Reading a minibinder interface on a sugar phosphotransferase

The surface this binder covers is a mostly helical patch of protein-N(Pi)-phosphohistidine--sugar phosphotransferase from Gammaproteobacteria. Isoleucines, a proline and a phenylalanine lie there among amide and acidic side chains.

Target sequence: MIGIIVSGHIHFATGMQSAVEAIVGEQASLEFIDFVPTMTTEQLEEQMISSIEKMNDGSGVLILTDVPGGSPCNRGVAIMLNRDDVQVVAGCNLPMITNACFERDGVSLDELTDIVCEIGSQSMKDMKKELAQLENNNSDSFEDEL

The binder has 92 residues and meets the patch with helices 1 and 3.

Starting sequence: SMTEEEKRAFNRRRKKKLKKYVKEFYQAVKERLDAGKETPELQELLRQALVYAKMAVRQLEEGPDTMESVNEALLLFLDGMALMAIVRRASQ

This is the structural model for those sequences.
């Protein structure tokens, strides 16, 4: 089973953890690493490596981070560049994590990464536009002639 | 690198797996609703969660074997699960 690490600035990871666990329950091979002001970037990388070694059963590990170019992303990328069984996606939102938990069994790390990136972008909705679309469709249905 | 047929086959496997999860969720929500222990407001959220689960199954059964179509079903399923999480929290 592919391992998942969620990492971000301050309490991004543990904040996401609280929501993820409420929605999908406790999950194996899913770990949350906050980058807090008292940590060095080397300590962050060491925690990531320790989590990878604990979780990786040969299926690989996907690292999900809050923002591109932040320390969690950069340290994850440094790990990824030195091994073939780790990948990093930055710009994490809640659906990316919860759906990864349902999708990761029976897929490759590359396949899971593609799913996660697509669901992340597909989950973003402009609710003003969504509601305007519903009103227009109702208006159109009144114009149907028998 | 994947051919179009390989992509469709991959998405059909995703559909089969997700449909199982959505049906298990539907049954869990229905059991809680049938127990009759929630307030009328929370019962309405449970009924809405059942609707999301039905919409997700319908999307999986009727939609094309594309990543976008399967992802839409997954997002509907998530909406249902989020409502159930609200009910669990409010009942504590």
């Amino acid at each position: 089973m592919i391992g998942i690490i969620v990492s971000g600035h301050i309490h991004f990871a543990t904040g996401m953890q609280s929501a993820v666990e409420a929605i999908v329950g406790e999950q194996a091979s899913l770990e949350f690493i906050d980058f807090v002001p008292t940590m060095t970037t080397e300590q962050l990388e060491e925690q990531m490596i320790s989590s990878i070694e604990k979780m990786n059963d040969g299926s690989g590990v996907l690292i999900l981070t809050d923002v591109p170019g932040g320390s969690p992303c950069n340290r994850g990328v440094a790990i990824m560049l030195n091994r073939d069984d780790v990948q990093v996606v930055a710009g994490c939102n809640l659906p990316m994590i919860t759906n990864a938990c349902f999708e990761r069994d029976g897929v490759s790390l590359d396949e899971l990464t593609d799913i996660v990136c697509e669901i992340g972008s597909q989950s973003m909705k402009d609710m003003k536009k969504e509601l305007a679309q519903l009103e227009n469709n109702n208006s159109d249905s009144f114009e149907d002639e028998l | 690198s994947m051919t179009e047929e390989e992509k469709r086959a991959f998405n059909r496997r995703r559909k089969k797996k997700l449909k199982k999860y959505v049906k298990e969720f539907y049954q869990a929500v229905k059991e809680r609703l049938d127990a009759g222990k929630e307030t009328p407001e929370l019962q309405e959220l449970l009924r809405q969660a059942l609707v999301y689960a039905k919409m997700a199954v319908r999307q999986l059964e009727e939609g094309p074997d594309t990543m976008e179509s399967v992802n839409e079903a997954l997002l509907l399923f998530l909406d249902g699960m989020a409502l159930m999480a609200i009910v669990r929290r409010a009942s504590q």

All structures here, and all verdicts on binding, come from computation rather than measurement. Each trial alters the best design so far, called the incumbent, and is compared with it.

Trial 1. Binder Phe10, in helix 1, rests against the target's Val107, Glu111 and Ile115. What does F10R do?

Result: The modelled interface deteriorates sharply, and no reliable binding arrangement emerges. A flexible, charged arginine is probably a poor substitute for a ring covering valine and isoleucine.

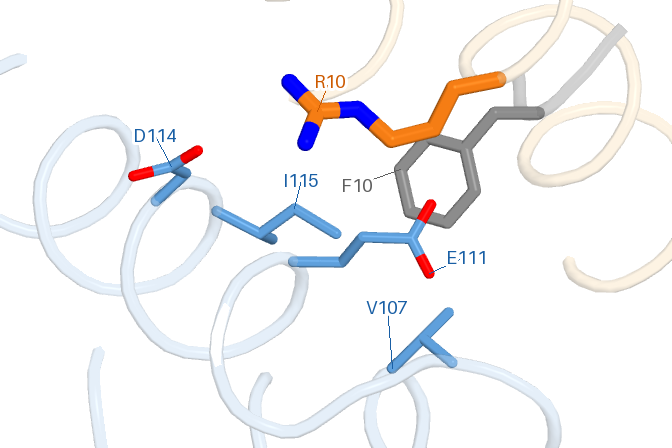
F10R near target Val107, Glu111 and Ile115, with the old side chain gray, the new one orange and target residues blue. Dashes in these pictures mark polar contacts in a single prediction; the description keeps to bonds found in a majority of the models.

Trial 2. In helix 3, binder Leu75 touches target Ile119, Gln122 and Ser123. How does L75S fare?

Result: It comes out far behind in the prediction, with no dependable placement. Small, polar serine presumably leaves bare the surface that leucine covers.

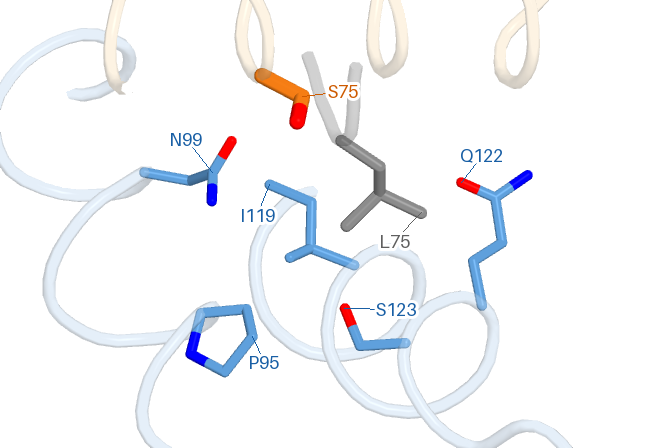
L75S with target Ile119, Gln122 and Ser123.

Trial 3. Binder Lys17 hydrogen-bonds to the backbone of target Glu103 and Asp105, while binder Met81 touches target Ile23, Val24 and Phe102. What follows from K17R with M81W?

Result: The pair is expected to hurt badly, and the binder's position becomes uncertain. Tryptophan may be too bulky, but this trial cannot separate the changes.

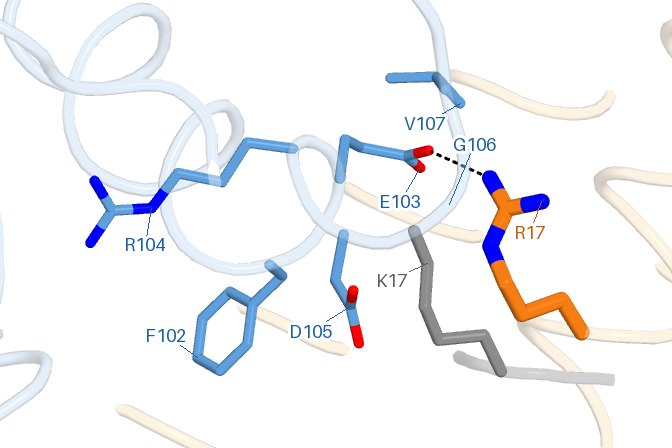
K17R with target Glu103 and Asp105.

Trial 4. Binder Arg89, near the end of helix 3, has no lasting target contact. What about R89L?

Result: The modelled interface improves, and R89L joins the incumbent. Leucine only grazes target Ala22, while binder Leu78 trades target Pro95 for Phe102. These small shifts do not clearly explain the gain.

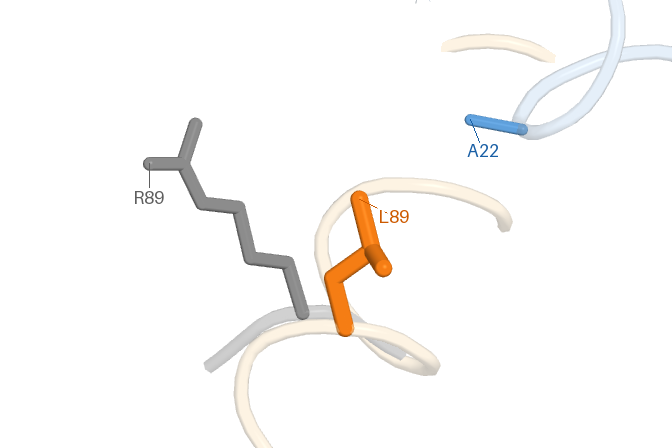
R89L with target Ala22.

Trial 5. Binder Met81 lies in helix 3, against the nonpolar patch around target Ile23 and Phe102. How does M81F compare?

Result: The variant falls far behind in the prediction and cannot be placed with confidence. Alongside the tryptophan trial, this suggests that a rigid ring does not fit where a flexible chain does.

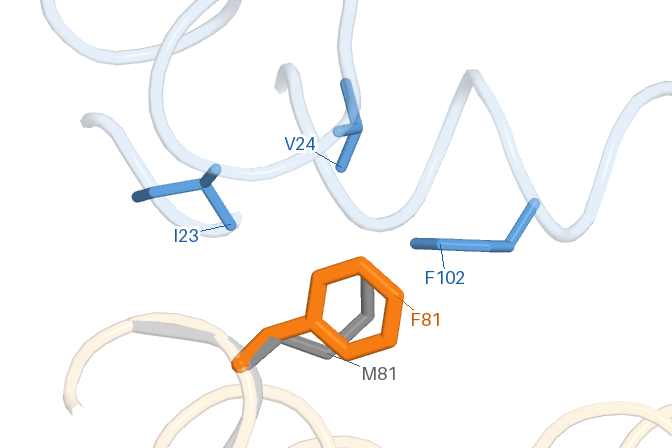
M81F with target Ile23, Val24 and Phe102.

Trial 6. Binder Glu68, early in helix 3, makes a backbone hydrogen bond with target Gln122. What does E68H bring?

Result: The prediction is about level, so the incumbent stays. Histidine keeps the bond, which likely needs no particular side chain, and leans on Gln122. Binder Met67 and Glu72 gain contacts with target Asp114 and Gln122 respectively, while binder Leu74 loses target Ile119.

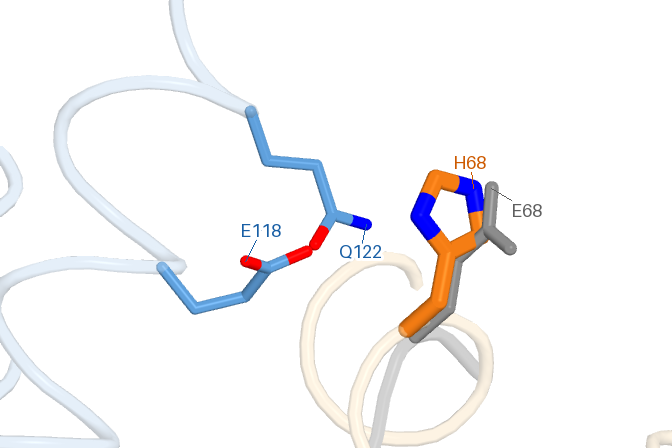
E68H with target Glu118 and Gln122.

Trial 7. In helix 3, binder Asn71 touches target Ile119 and hydrogen-bonds to Gln122, and binder Glu72 forms a salt bridge with target Lys125. What happens with N71H and E72N?

Result: Together they are expected to hurt greatly, leaving no trustworthy complex. Either a crowding histidine or the missing charge could be responsible.

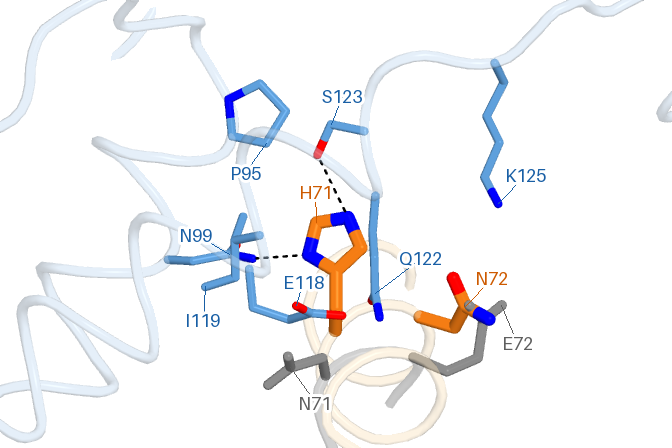
N71H and E72N with target Ile119, Gln122 and Lys125.

Trial 8. Binder Val51 sits in helix 2, without consistent target contact. What does V51I do?

Result: Predicted binding is essentially unchanged, and valine stays. Isoleucine finds no regular partner either, which probably explains the indifference.

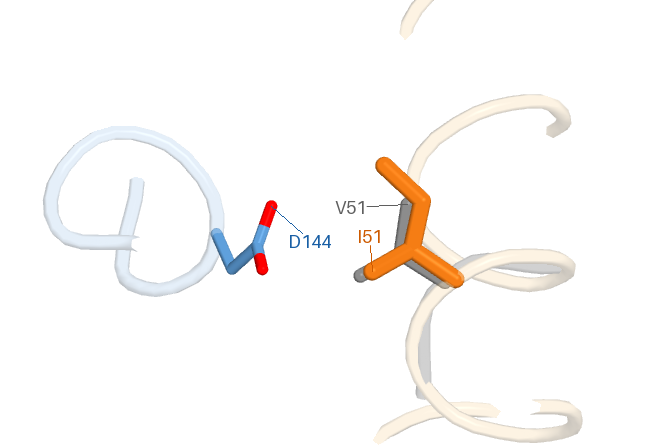
V51I with target Asp144.

Trial 9. Binder Phe10 covers target Val107, Glu111 and Ile115, and binder Glu72 pairs with target Lys125. How do F10D and E72D fare together?

Result: The modelled interface deteriorates severely, with no convincing arrangement. Aspartate at 10 would remove nonpolar cover and put negative charge beside target Glu111, a plausible cause, although E72D may contribute.

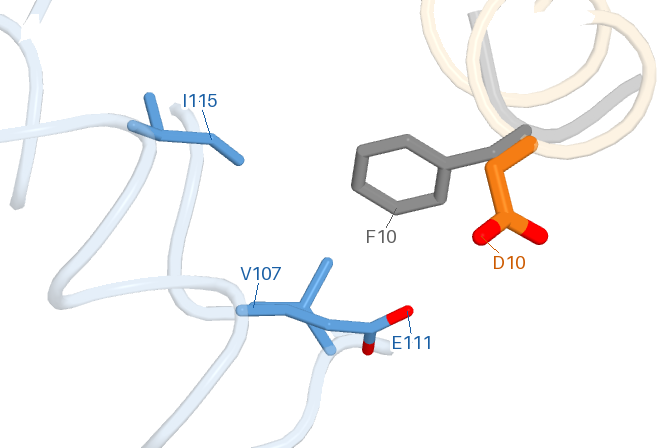
F10D with target Val107, Glu111 and Ile115.

Trial 10. What if E72N is made alone, replacing the binder glutamate that pairs with target Lys125?

Result: The prediction holds roughly steady, and the change is not kept. Asparagine hydrogen-bonds to target Gln122, and binder Leu75 and Leu78 reach target Pro95. The salt bridge seems dispensable, which points to N71H as the problem in trial 7.

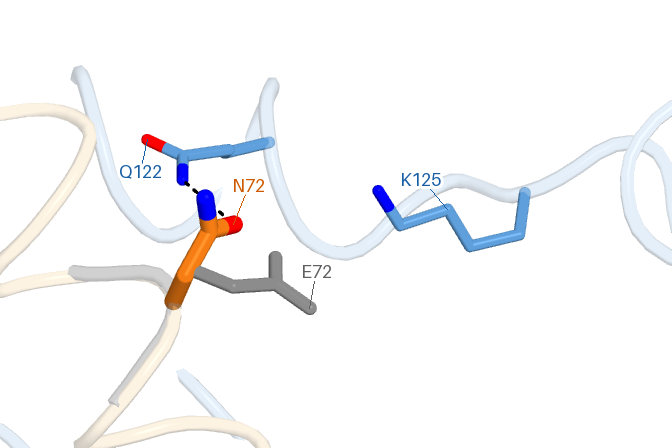
E72N with target Gln122 and Lys125.

Trial 11. Binder Asn71 lies against target Ile119 while bonding to Gln122. Where does N71F land?

Result: Far behind in the prediction, without a credible docking. Phenylalanine cannot make the side-chain hydrogen bond and, like histidine, may be too large here.

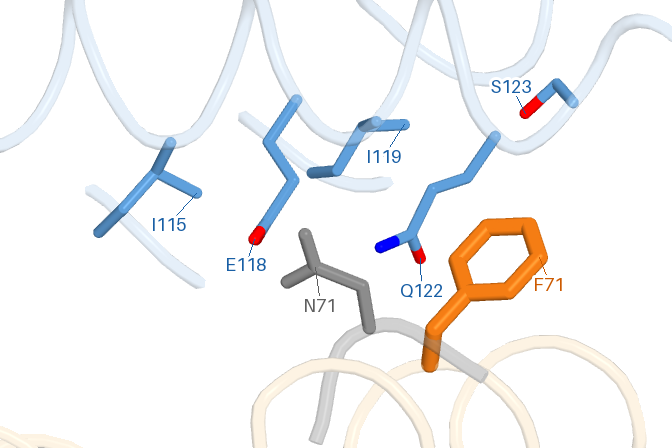
N71F with target Ile119 and Gln122.

Trial 12. Binder Val51 has no regular target partner, and binder Ala82, in helix 3, just brushes target Ile23. What comes of V51H with A82V?

Result: The pair comes out ahead in the prediction, and both enter the incumbent. Val82 settles against target Ile23, while His51 makes no stable contact. Binder Leu75 and Leu78 gain target Pro95, and Leu78 leaves target Phe102 for Ile23. Fuller nonpolar packing is a likely reason, but neither change is tested alone.

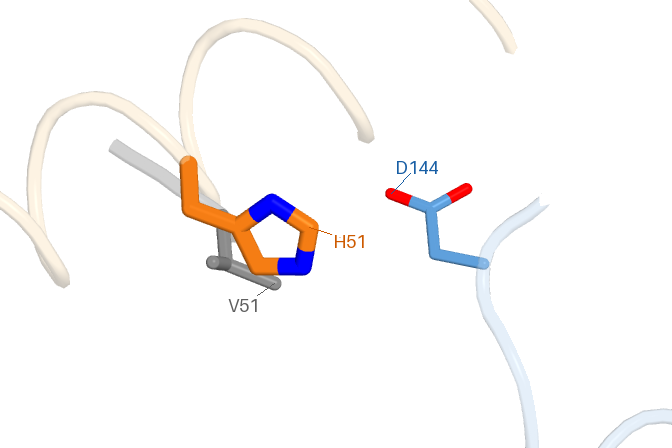
V51H with target Asp144.

Trial 13. Binder Leu75 now touches target Pro95, Ile119, Gln122 and Ser123. What does L75E do?

Result: It is expected to hurt, so leucine stays. Glutamate exchanges that packing for a salt bridge with target Lys125. Binder Met67, Asn71 and Leu78 each lose a contact, though helix 1 gains polar links to target Glu103 and Asp105. These apparently cannot repay the lost nonpolar cover.

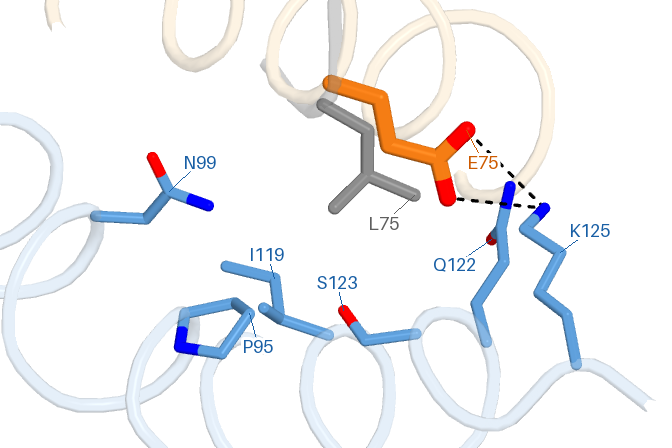
L75E with target Pro95, Ile119 and Lys125.

Trial 14. Binder Leu74, midway along helix 3, meets target Asn99, Glu103 and Ile119. How does L74F compare?

Result: The modelled interface improves greatly, and the incumbent takes the change. The ring keeps target Asn99 and Ile119, gives up Glu103 and reaches Thr98 and Phe102. It probably fills space between two target helices that leucine leaves open.

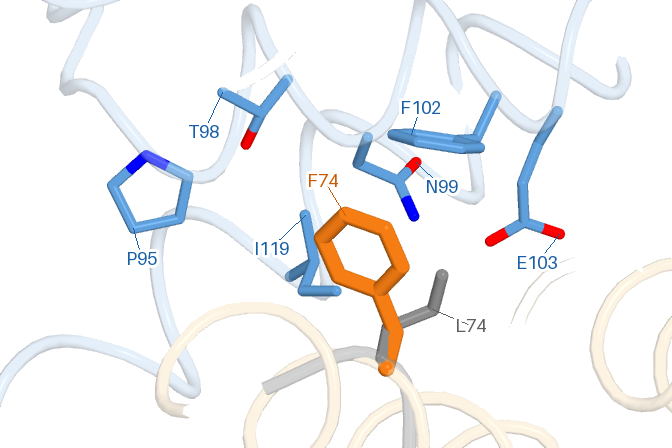
L74F with target Thr98, Asn99, Phe102 and Ile119.

Trial 15. Binder Arg88, late in helix 3, hydrogen-bonds to the backbone of target Ala22. What follows from R88M?

Result: The prediction scarcely moves, and arginine stays. Methionine has no persistent target contact, suggesting that this peripheral bond adds little.

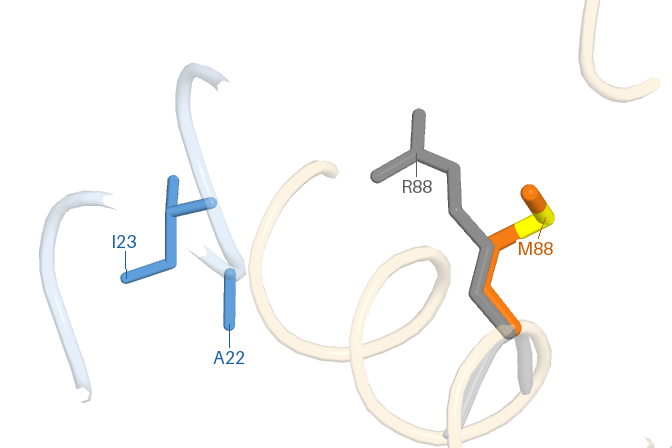
R88M with target Ala22 and Ile23.

Trial 16. Binder Arg14, in helix 1, forms a salt bridge with target Glu103 and touches Ile115. What about R14Y?

Result: The modelled interface deteriorates, and the change is dropped. Tyrosine hydrogen-bonds to target Asn99 and rests on Glu103 and Ile115, while binder Leu18 loses Glu103. New salt bridges from binder Lys17 to target Glu103 and binder Glu72 to target Lys125 seem not to replace arginine's.

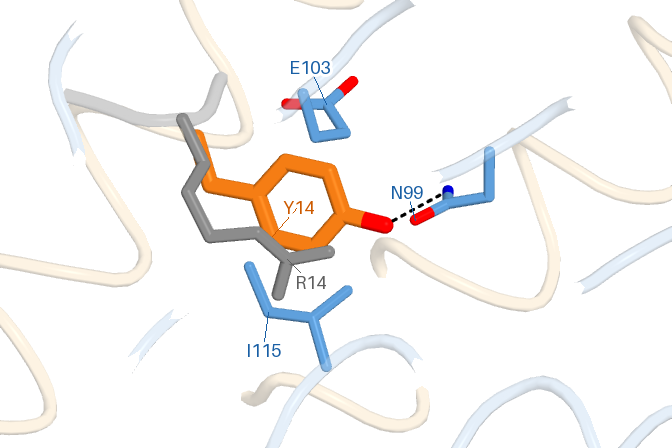
R14Y with target Asn99, Glu103 and Ile115.

Trial 17. Binder Lys17 bonds to the backbone of target Glu103 and Asp105, and binder Met81 touches target Ile23 and Phe102. How do K17R and M81Q fare?

Result: They come out about even in the prediction, and neither is kept. Arginine concentrates on target Asp105, adding a salt bridge. Glutamine only skims methionine's partners, and binder Leu75 loses target Ile119. Unless the changes offset each other, both are tolerated, which suggests tryptophan was the trouble in trial 3.

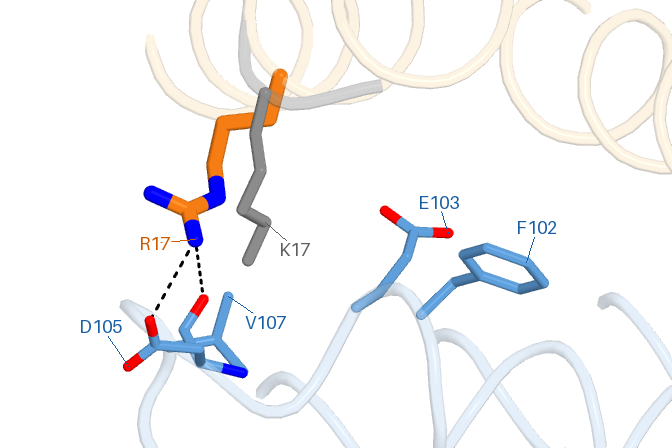
K17R with target Glu103 and Asp105.

The best design overall is the incumbent from trial 14, carrying V51H, L74F, A82V and R89L. It comes out far ahead of the start in the prediction, with a confidently modelled interface.

Final sequence: SMTEEEKRAFNRRRKKKLKKYVKEFYQAVKERLDAGKETPELQELLRQALHYAKMAVRQLEEGPDTMESVNEAFLLFLDGMVLMAIVRLASQ

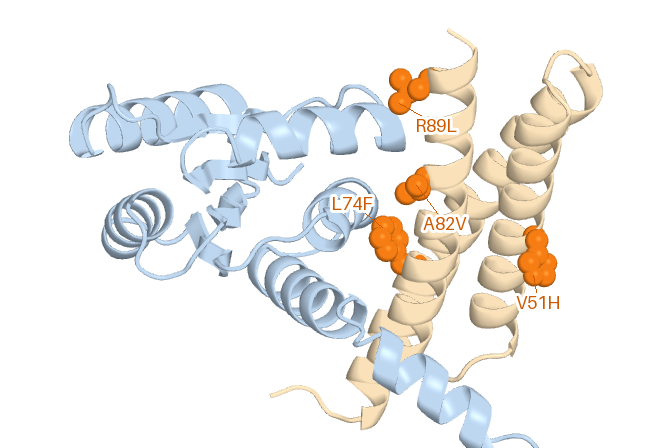
The final complex, with the target pale blue, the binder pale orange and side chains that differ from the start as orange spheres.

What does this target want from a binder? The predictions favor a largely nonpolar face on helix 3: an aromatic ring at 74 reaching target Phe102 and Ile119, leucine at 75, and a small amide at 71 bonding to target Gln122. Binder Leu78 and Val82 extend that face over target Ile23, though Val82 is supported only together with His51. Leucine is preferred to arginine at 89, for unclear reasons. On helix 1, they favor Phe10 over target Val107 and Ile115, and Arg14 paired with target Glu103.

The predictions argue against charge at binder position 10, small polar or acidic residues at 75, tyrosine at 14, and rings at 71 or 81. Positions 68, 72 and 88 appear more forgiving, at least toward the single changes tried.